The target is an HD domain-containing protein from Ekhidna.

Target sequence: MDSSTIISRVKDYAIEVLSKKLPDNMTYHSINHTLDVVDSAEEIAAKQKIKGDDLEIIQIAAWFHDLGYAKGCENHEQNGANMAREFLSGLSYPPEKIEKIEGCIMATQIPQSPKNNLEKILCDADLMHLAHQDYFKKADLLHKEIETTKFCKIPENEWLRMNQEFLDKHCFFTEYARKNYEVAVKENLKKVRDRLKSWKKAKK

Starting nanobody, numbered sequentially along the chain: QLQLVESGGGLVQAGGSMRLSCAASGTDSPSIAGWHRQAPGKQRELVAKIGRASIDYDDSVKGRFTISRDNTKNTVYLQMNSLKVEDTAVYYCAALPNPYSPDDYWGQGTQVTVSS

In silico complex, binder last:
Amino acid sequence: MDSSTIISRVKDYAIEVLSKKLPDNMTYHSINHTLDVVDSAEEIAAKQKIKGDDLEIIQIAAWFHDLGYAKGCENHEQNGANMAREFLSGLSYPPEKIEKIEGCIMATQIPQSPKNNLEKILCDADLMHLAHQDYFKKADLLHKEIETTKFCKIPENEWLRMNQEFLDKHCFFTEYARKNYEVAVKENLKKVRDRLKSWKKAKK
Amino acid sequence: QLQLVESGGGLVQAGGSMRLSCAASGTDSPSIAGWHRQAPGKQRELVAKIGRASIDYDDSVKGRFTISRDNTKNTVYLQMNSLKVEDTAVYYCAALPNPYSPDDYWGQGTQVTVSS
Repeated sequence: MDSSTIISRVKDYAIEVLSKKLPDNMTYHSINHTLDVVDSAEEIAAKQKIKGDDLEIIQIAAWFHDLGYAKGCENHEQNGANMAREFLSGLSYPPEKIEKIEGCIMATQIPQSPKNNLEKILCDADLMHLAHQDYFKKADLLHKEIETTKFCKIPENEWLRMNQEFLDKHCFFTEYARKNYEVAVKENLKKVRDRLKSWKKAKK
Repeated sequence: QLQLVESGGGLVQAGGSMRLSCAASGTDSPSIAGWHRQAPGKQRELVAKIGRASIDYDDSVKGRFTISRDNTKNTVYLQMNSLKVEDTAVYYCAALPNPYSPDDYWGQGTQVTVSS
């Protein structure tokens, strides 16, 4: 099976799962997030001159990386890796490539722990929205999702502080993302800090 | 990976005091942490939570319990005063270290028993 055919089958399966099997309260971890991560992973891979089997591995891993949310929030990376193994084994996909795909999916678990270049690419793609102009729209979707999936609701000021701390400590793994996107992350960090200042003034 | 270990529980008479500790192991202190409790046959409930600039309590413990943190020790405390028999429960520490953590982190729990 050539690369374009396997990618097409993976894409169709992933869209089916994300559109029909995700819980309704997954406002951030949605089909749009997976589409964005696939696009970002392809961008980074192209700029890092990743080709052939390695590109195919990253593309497949990106499509699968959040499918485990269809089985619930707990252990979603492991569930996604298991779903990838099951689906790809059913297509007689090479086991050594499946292992690499599983590794990429597992590396996205926060805190991210990539061990190789392919894993670094997917990890950076998974957090590329930190550098995007619509950062706050995405952050609002995640805030809403947390209110229904985590142990407590988080007031807006604490949410802004959590995001400030995350952006401040975040570093991309790939040279391409560090070189091209770190400034944009710093700009979004500044906007978060400005919102915190405005919040404090409004409370006076 | 962040791990939480509770300590300080035990047996205490009604009206007494007890201090629970929750030590977090990892590179960073969590942005928000809290204490939950679960009495026999009941669901786990939030008791208190602490962020960088906010503290909230369940109404049943306001004025009696105090949550605090020591970031140099990466530890969260629950000071429990004027204890009542209905405070008897397993107390769990919970944390959300960052916005993108896929799960809450939970300790294994520490038993608090308040005798009449």

All structures and binding outcomes here are computational estimates, and none has been measured.

Round 1 is S54R in the binder's CDR2, and we'd expect this variant to bind far more weakly than the starting design, our first baseline. S54 sits against the target's E158 and hydrogen bonds to it through both side chain and backbone. Arginine beside a glutamate sounds attractive, but the variant has no reliable predicted pose. One plausible reading is that such a long side chain can't reproduce serine's short-range hydrogen bond. S54 stays.

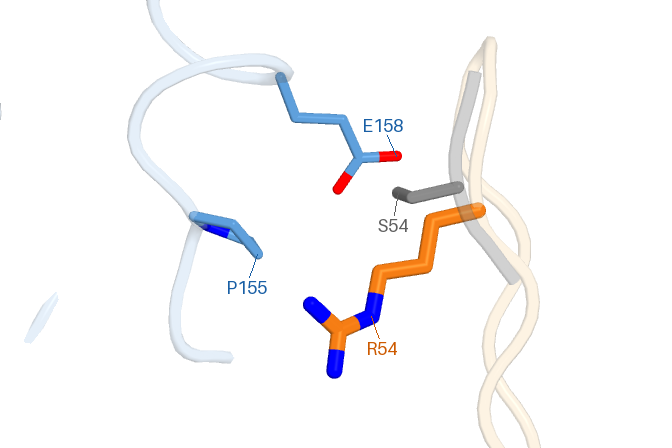
S54R beside target residues P155 and E158, with the old side chain in gray, the new one in orange and the target's residues in blue. In every panel, a dashed line is a polar contact in that particular model; only those that persist from model to model count as bonds in the text.

Round 2 is D28W in CDR1, and its predicted effect on binding is about neutral. D28 forms a salt bridge with the target's K169, whereas tryptophan finds no lasting partner. Losing the bridge at so little cost suggests that it contributes little, as is common for ion pairs exposed to water. The baseline is unchanged.

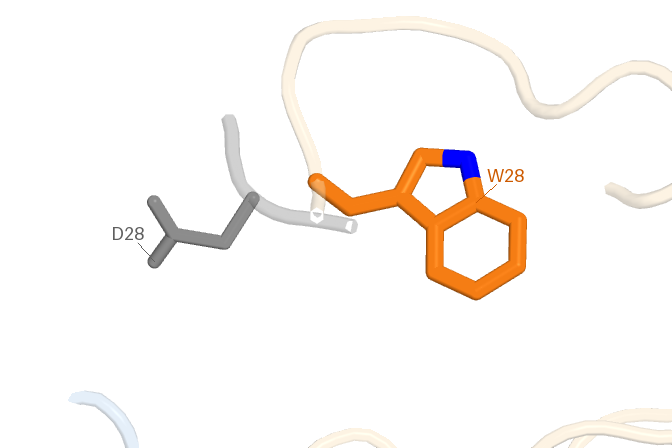
D28W, with the old binder laid onto the new pose and no target residue near enough to draw.

Round 3 tries D28E, which by the model's reckoning is about as good a binder as the baseline. Glutamate keeps the charge and adds a methylene, yet it doesn't hold on to the target's K169 either. Two very different replacements thus point to a dispensable salt bridge, though neither displaces D28.

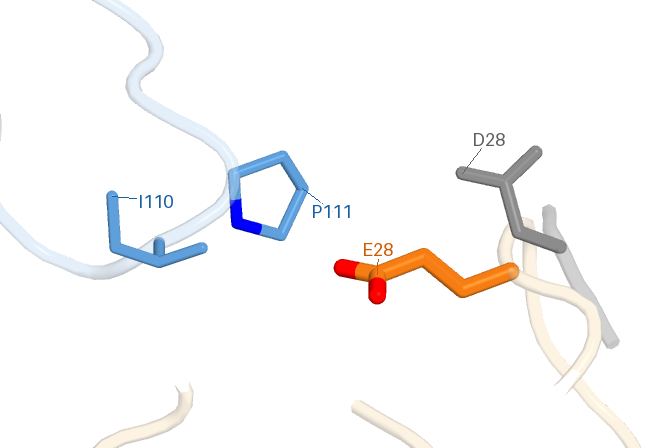
D28E near target residues I110 and P111, with the old binder laid onto the new pose.

Under round 4's G34L/N98L/Y100M, predicted affinity drops sharply. In the baseline, CDR3's Y100 nestles among the target's I110, L127, H129, L130, L142 and F166 and hydrogen bonds to H129. The binder's N98 also leans on F166, while G34 in CDR1 just grazes the target's F151. The variant can't be placed with confidence and is dropped. Losing tyrosine's ring and hydroxyl is a natural suspect, but either new leucine could share the blame.

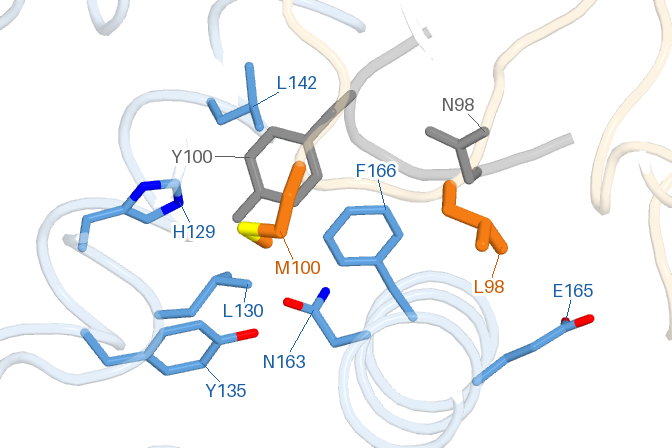
Y100M and N98L with target residues including H129, L130, L142 and F166.

Round 5 is S31R in CDR1, and computed scoring places it far below the baseline. Serine rests on the target's M162 and hydrogen bonds to E165 on the same helix. With arginine, no dependable pose emerges. My inference is that there is too little room here for a long side chain, however well its charge complements E165. S31 is kept.

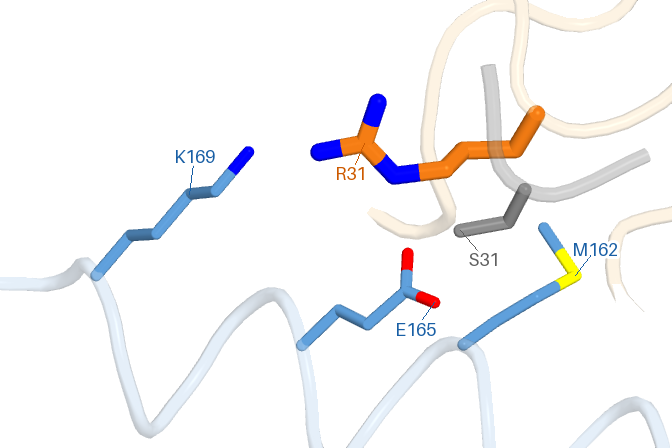
S31R with target residues M162, E165 and K169.

For round 6's A53M variant, we'd expect binding on par with the baseline. A53, in CDR2, touches the target's R161 and makes a backbone hydrogen bond to E158. Methionine preserves both and reaches further, to the target's N157, L196 and K200. The contacts don't explain why that brings no gain, though ordering a flexible side chain may offset the extra packing. The mutation isn't adopted.

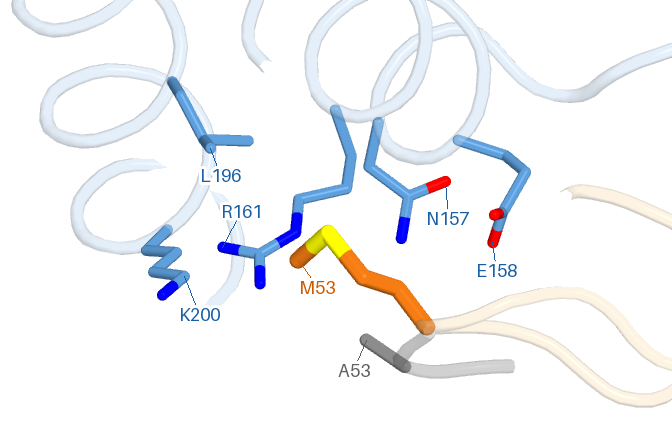
A53M with target residues N157, E158, R161, L196 and K200.

Round 7 is Y100S, and its predicted effect is severely detrimental. Here the tyrosine is changed alone, and that is enough to leave the binder without a convincing pose. Serine still has a hydroxyl, but it is probably too short to reach the target's H129 or fill the hydrophobic pocket lined by I110, L127, L130, L142 and F166. Y100 looks like an anchor, and it stays.

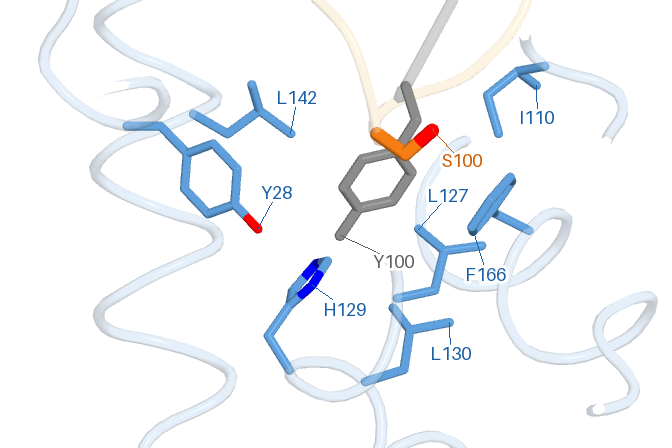
Y100S with target residues Y28, I110, L127, H129, L130, L142 and F166.

Round 8 is A53L, by the model's reckoning a stronger binder than the baseline. Leucine keeps alanine's backbone bond to the target's E158 and its contact with R161, and adds packing against N157 and E158. Polar and charged residues have carbon stems that a hydrophobic group can lie against. Since methionine also added contacts without helping, the advantage may lie in leucine's more compact, branched shape. A53L joins the baseline.

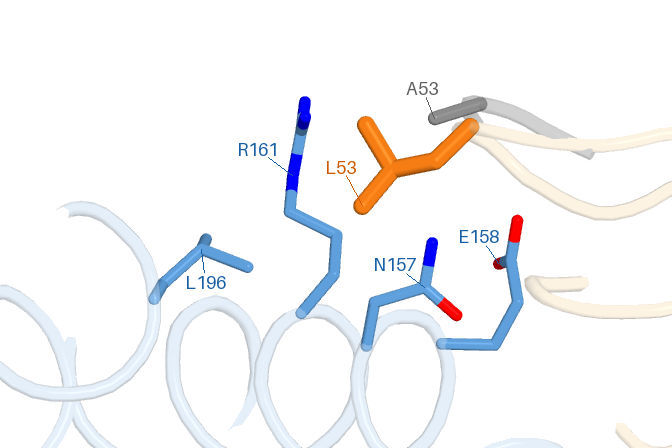
A53L with target residues N157, E158, R161 and L196.

Under S31K/A95G/P99L in round 9, modelled affinity falls steeply, and the pose becomes uncertain. The baseline's P99 fits against the target's W159, M162, N163 and F166, while A95 only brushes F151. Replacing proline and introducing glycine could both loosen CDR3, and lysine at binder position 31 may be as awkward as arginine was. These possibilities can't be separated, and all three mutations are discarded.

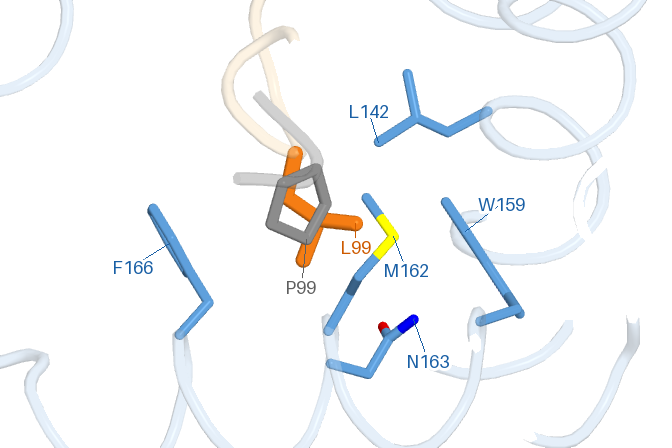
P99L with target residues L142, W159, M162, N163 and F166.

Round 10 is D103R in CDR3, and the prediction places it above the baseline. D103 lies against the target's E74 and hydrogen bonds to its backbone, putting one acidic residue beside another. Arginine keeps the packing and forms a salt bridge with E74. The better charge match probably explains the gain, which comes even though the binder's S101 and P102 lose backbone hydrogen bonds to the target's K150 in this model. D103R is carried forward.

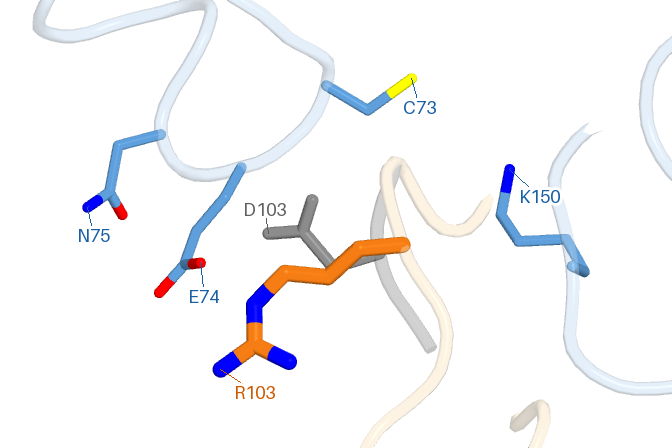
D103R with target residues C73, E74, N75 and K150.

For round 11's K49V/L96I variant, we'd expect stronger binding than the baseline's. In CDR2, valine retains lysine's contact with the target's C152 but gives up a hydrogen bond to the K153 backbone. In CDR3, isoleucine stays against the target's K150 and trades M162 for F151. Compact hydrophobic groups plausibly suit this loop, although neither mutation can be credited alone.

Elsewhere, the binder's S31 gains a hydrogen bond to the target's R161, and its I32 meets E158. Binder R52 comes close to the like-charged R161, and D28 loses its salt bridge. Both mutations enter the baseline.

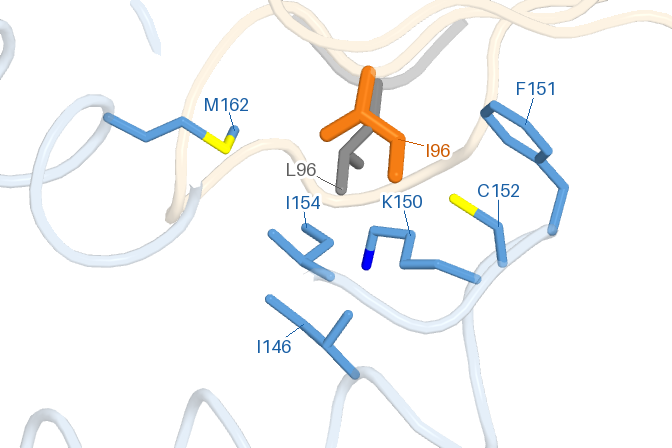
L96I with target residues I146, K150, F151, C152, I154 and M162.

Round 12 is S54N, and its computed effect is roughly neutral. The backbone bond to the target's E158 survives, while the side-chain hydrogen bond moves from E158 to N157. Among other shifts, the binder's D28 regains its salt bridge, and its S31 and H36 lose hydrogen bonds to the target's R161 and F151 backbone, respectively. It looks like an even exchange, and the baseline remains A53L/D103R/K49V/L96I.

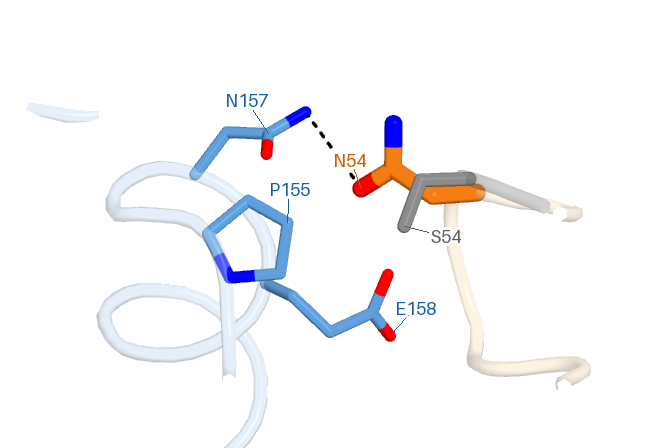
S54N with target residues P155, N157 and E158.

Round 13 is D28S/S31D/A94V, which the model reckons a weaker binder than the baseline. D31 still touches the target's M162, but it lacks serine's hydrogen bond to R161 and puts a negative charge near E165. Binder position 28 goes from a glancing contact with the target's P111 to nothing steady. V94 meets the target's F151 as alanine did, but framework residue W106 loses contact with that ring, and a backbone bond from binder S101 to K150 disappears. Repulsion at 31 and crowding at 94 are both reasonable guesses. The set is left behind.

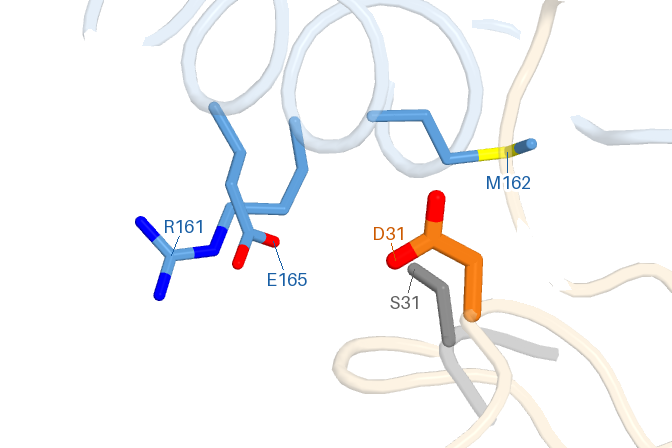
S31D with target residues R161, M162 and E165.

Under round 14's S54R/I96V/D104P, predicted affinity goes down. In this background R54 is accommodated, lying on the target's P155 and bonding to the K153 backbone, although of serine's bonds to E158 only the backbone one remains. V96 keeps the target's F151 but loses K150. The binder's D104 had packed against K150 and F151 and hydrogen bonded to the F151 backbone, whereas proline offers only packing, on T149 and F151. A poorer grip on this loop may contribute, but R54 remains a suspect too. None is kept.

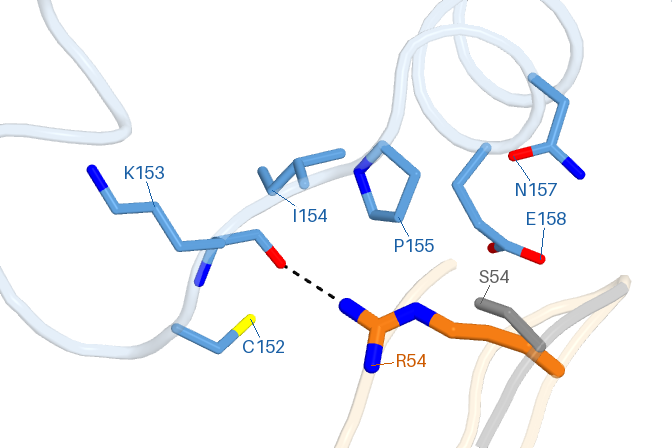
S54R with target residues C152, K153, I154, P155, N157 and E158.

Round 15 is A33G/S54N/I96L, and computed scoring puts it about level with the baseline. Binder position 33, in CDR1, only skims the target's F151 as either alanine or glycine. N54 again bonds to the target's N157, and L96 swaps F151 back for M162 while keeping K150. Reverting position 96 carries no evident cost in this company, which cautions against giving isoleucine all the credit for round 11. The baseline stands.

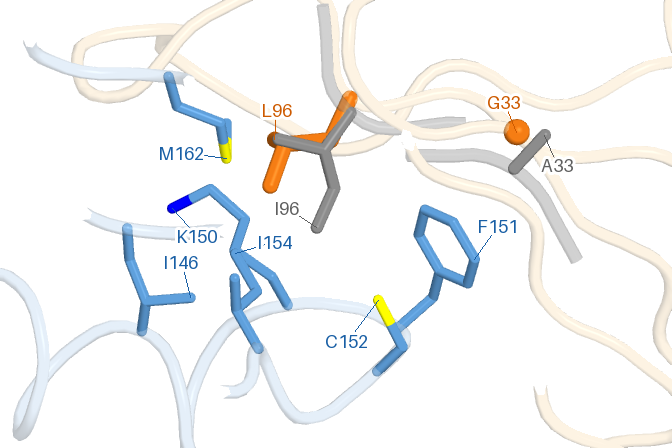
I96L and A33G with target residues I146, K150, F151, C152, I154 and M162.

For round 16's S54N/S101D/P102T variant, we'd expect binding to be stronger than the baseline's. In CDR3, P102 had only fleeting contacts around the target's Y69, C73, H76, E77 and K150. Threonine, with its methyl and hydroxyl, packs against Y69 and hydrogen bonds to it, and its backbone bonds to K150. D101 gives up serine's backbone bond to K150 and settles against the target's I110. N54 touches the target's P155, bonds to N157 and keeps the backbone link to E158. Because S54N alone was neutral on this same baseline, the gain probably involves the CDR3 pair, whose separate shares are unknown. All three are adopted.

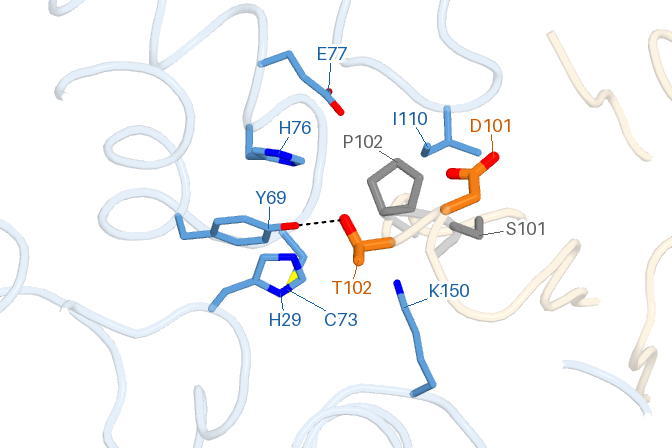
P102T and S101D with target residues including Y69, H76, I110 and K150.

The best design overall is K49V/A53L/S54N/L96I/S101D/P102T/D103R. It has a confidently modelled interface and is predicted to bind far better than the starting nanobody.

Its sequence is: QLQLVESGGGLVQAGGSMRLSCAASGTDSPSIAGWHRQAPGKQRELVAVIGRLNIDYDDSVKGRFTISRDNTKNTVYLQMNSLKVEDTAVYYCAAIPNPYDTRDYWGQGTQVTVSS

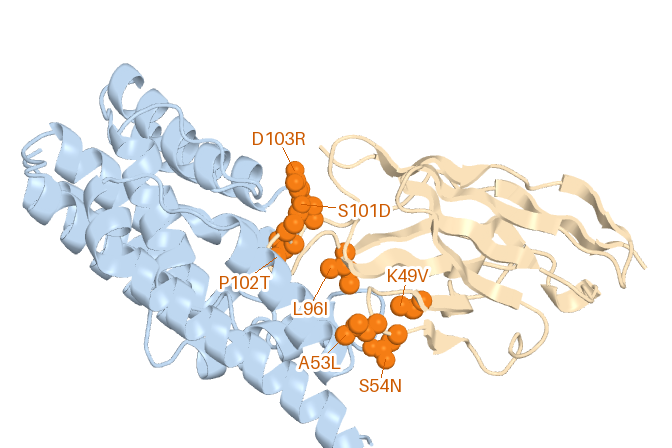
The whole final complex, with the target in pale blue, the binder in pale orange and side chains that differ from the start as orange spheres.

What the predictions favor against this target starts with tyrosine at binder position 100, filling the hydrophobic pocket and bonding to the target's H129. Beside it, the binder's N98 and P99 cover the target's F166, with the proline extending to W159 and M162. The target's loop from K150 to C152 suits compact hydrophobic residues at binder positions 49, 94 and 96, supported by I32 and the framework rings of H36 and W106.

Along the target helix from N157 to E165, the predictions favor a small serine at binder position 31, leucine at 53, and serine or asparagine at 54. The CDR2 backbone holds the target's E158, and R52 pairs with E165. In CDR3, they favor aspartate and threonine together at 101 and 102, and arginine over aspartate at 103. That arginine's partner can vary: in the final model it bonds to the target's Q109 and the I110 backbone instead of pairing with E74, while the binder's D104 forms a salt bridge with K150.

The predictions argue against shrinking Y100 or putting arginine at 31 or 54. Other charged residues at 31, and replacements for P99 or D104, also look risky, though they were only tried in combinations. Position 28 appears tolerant, so its salt bridge is a low priority.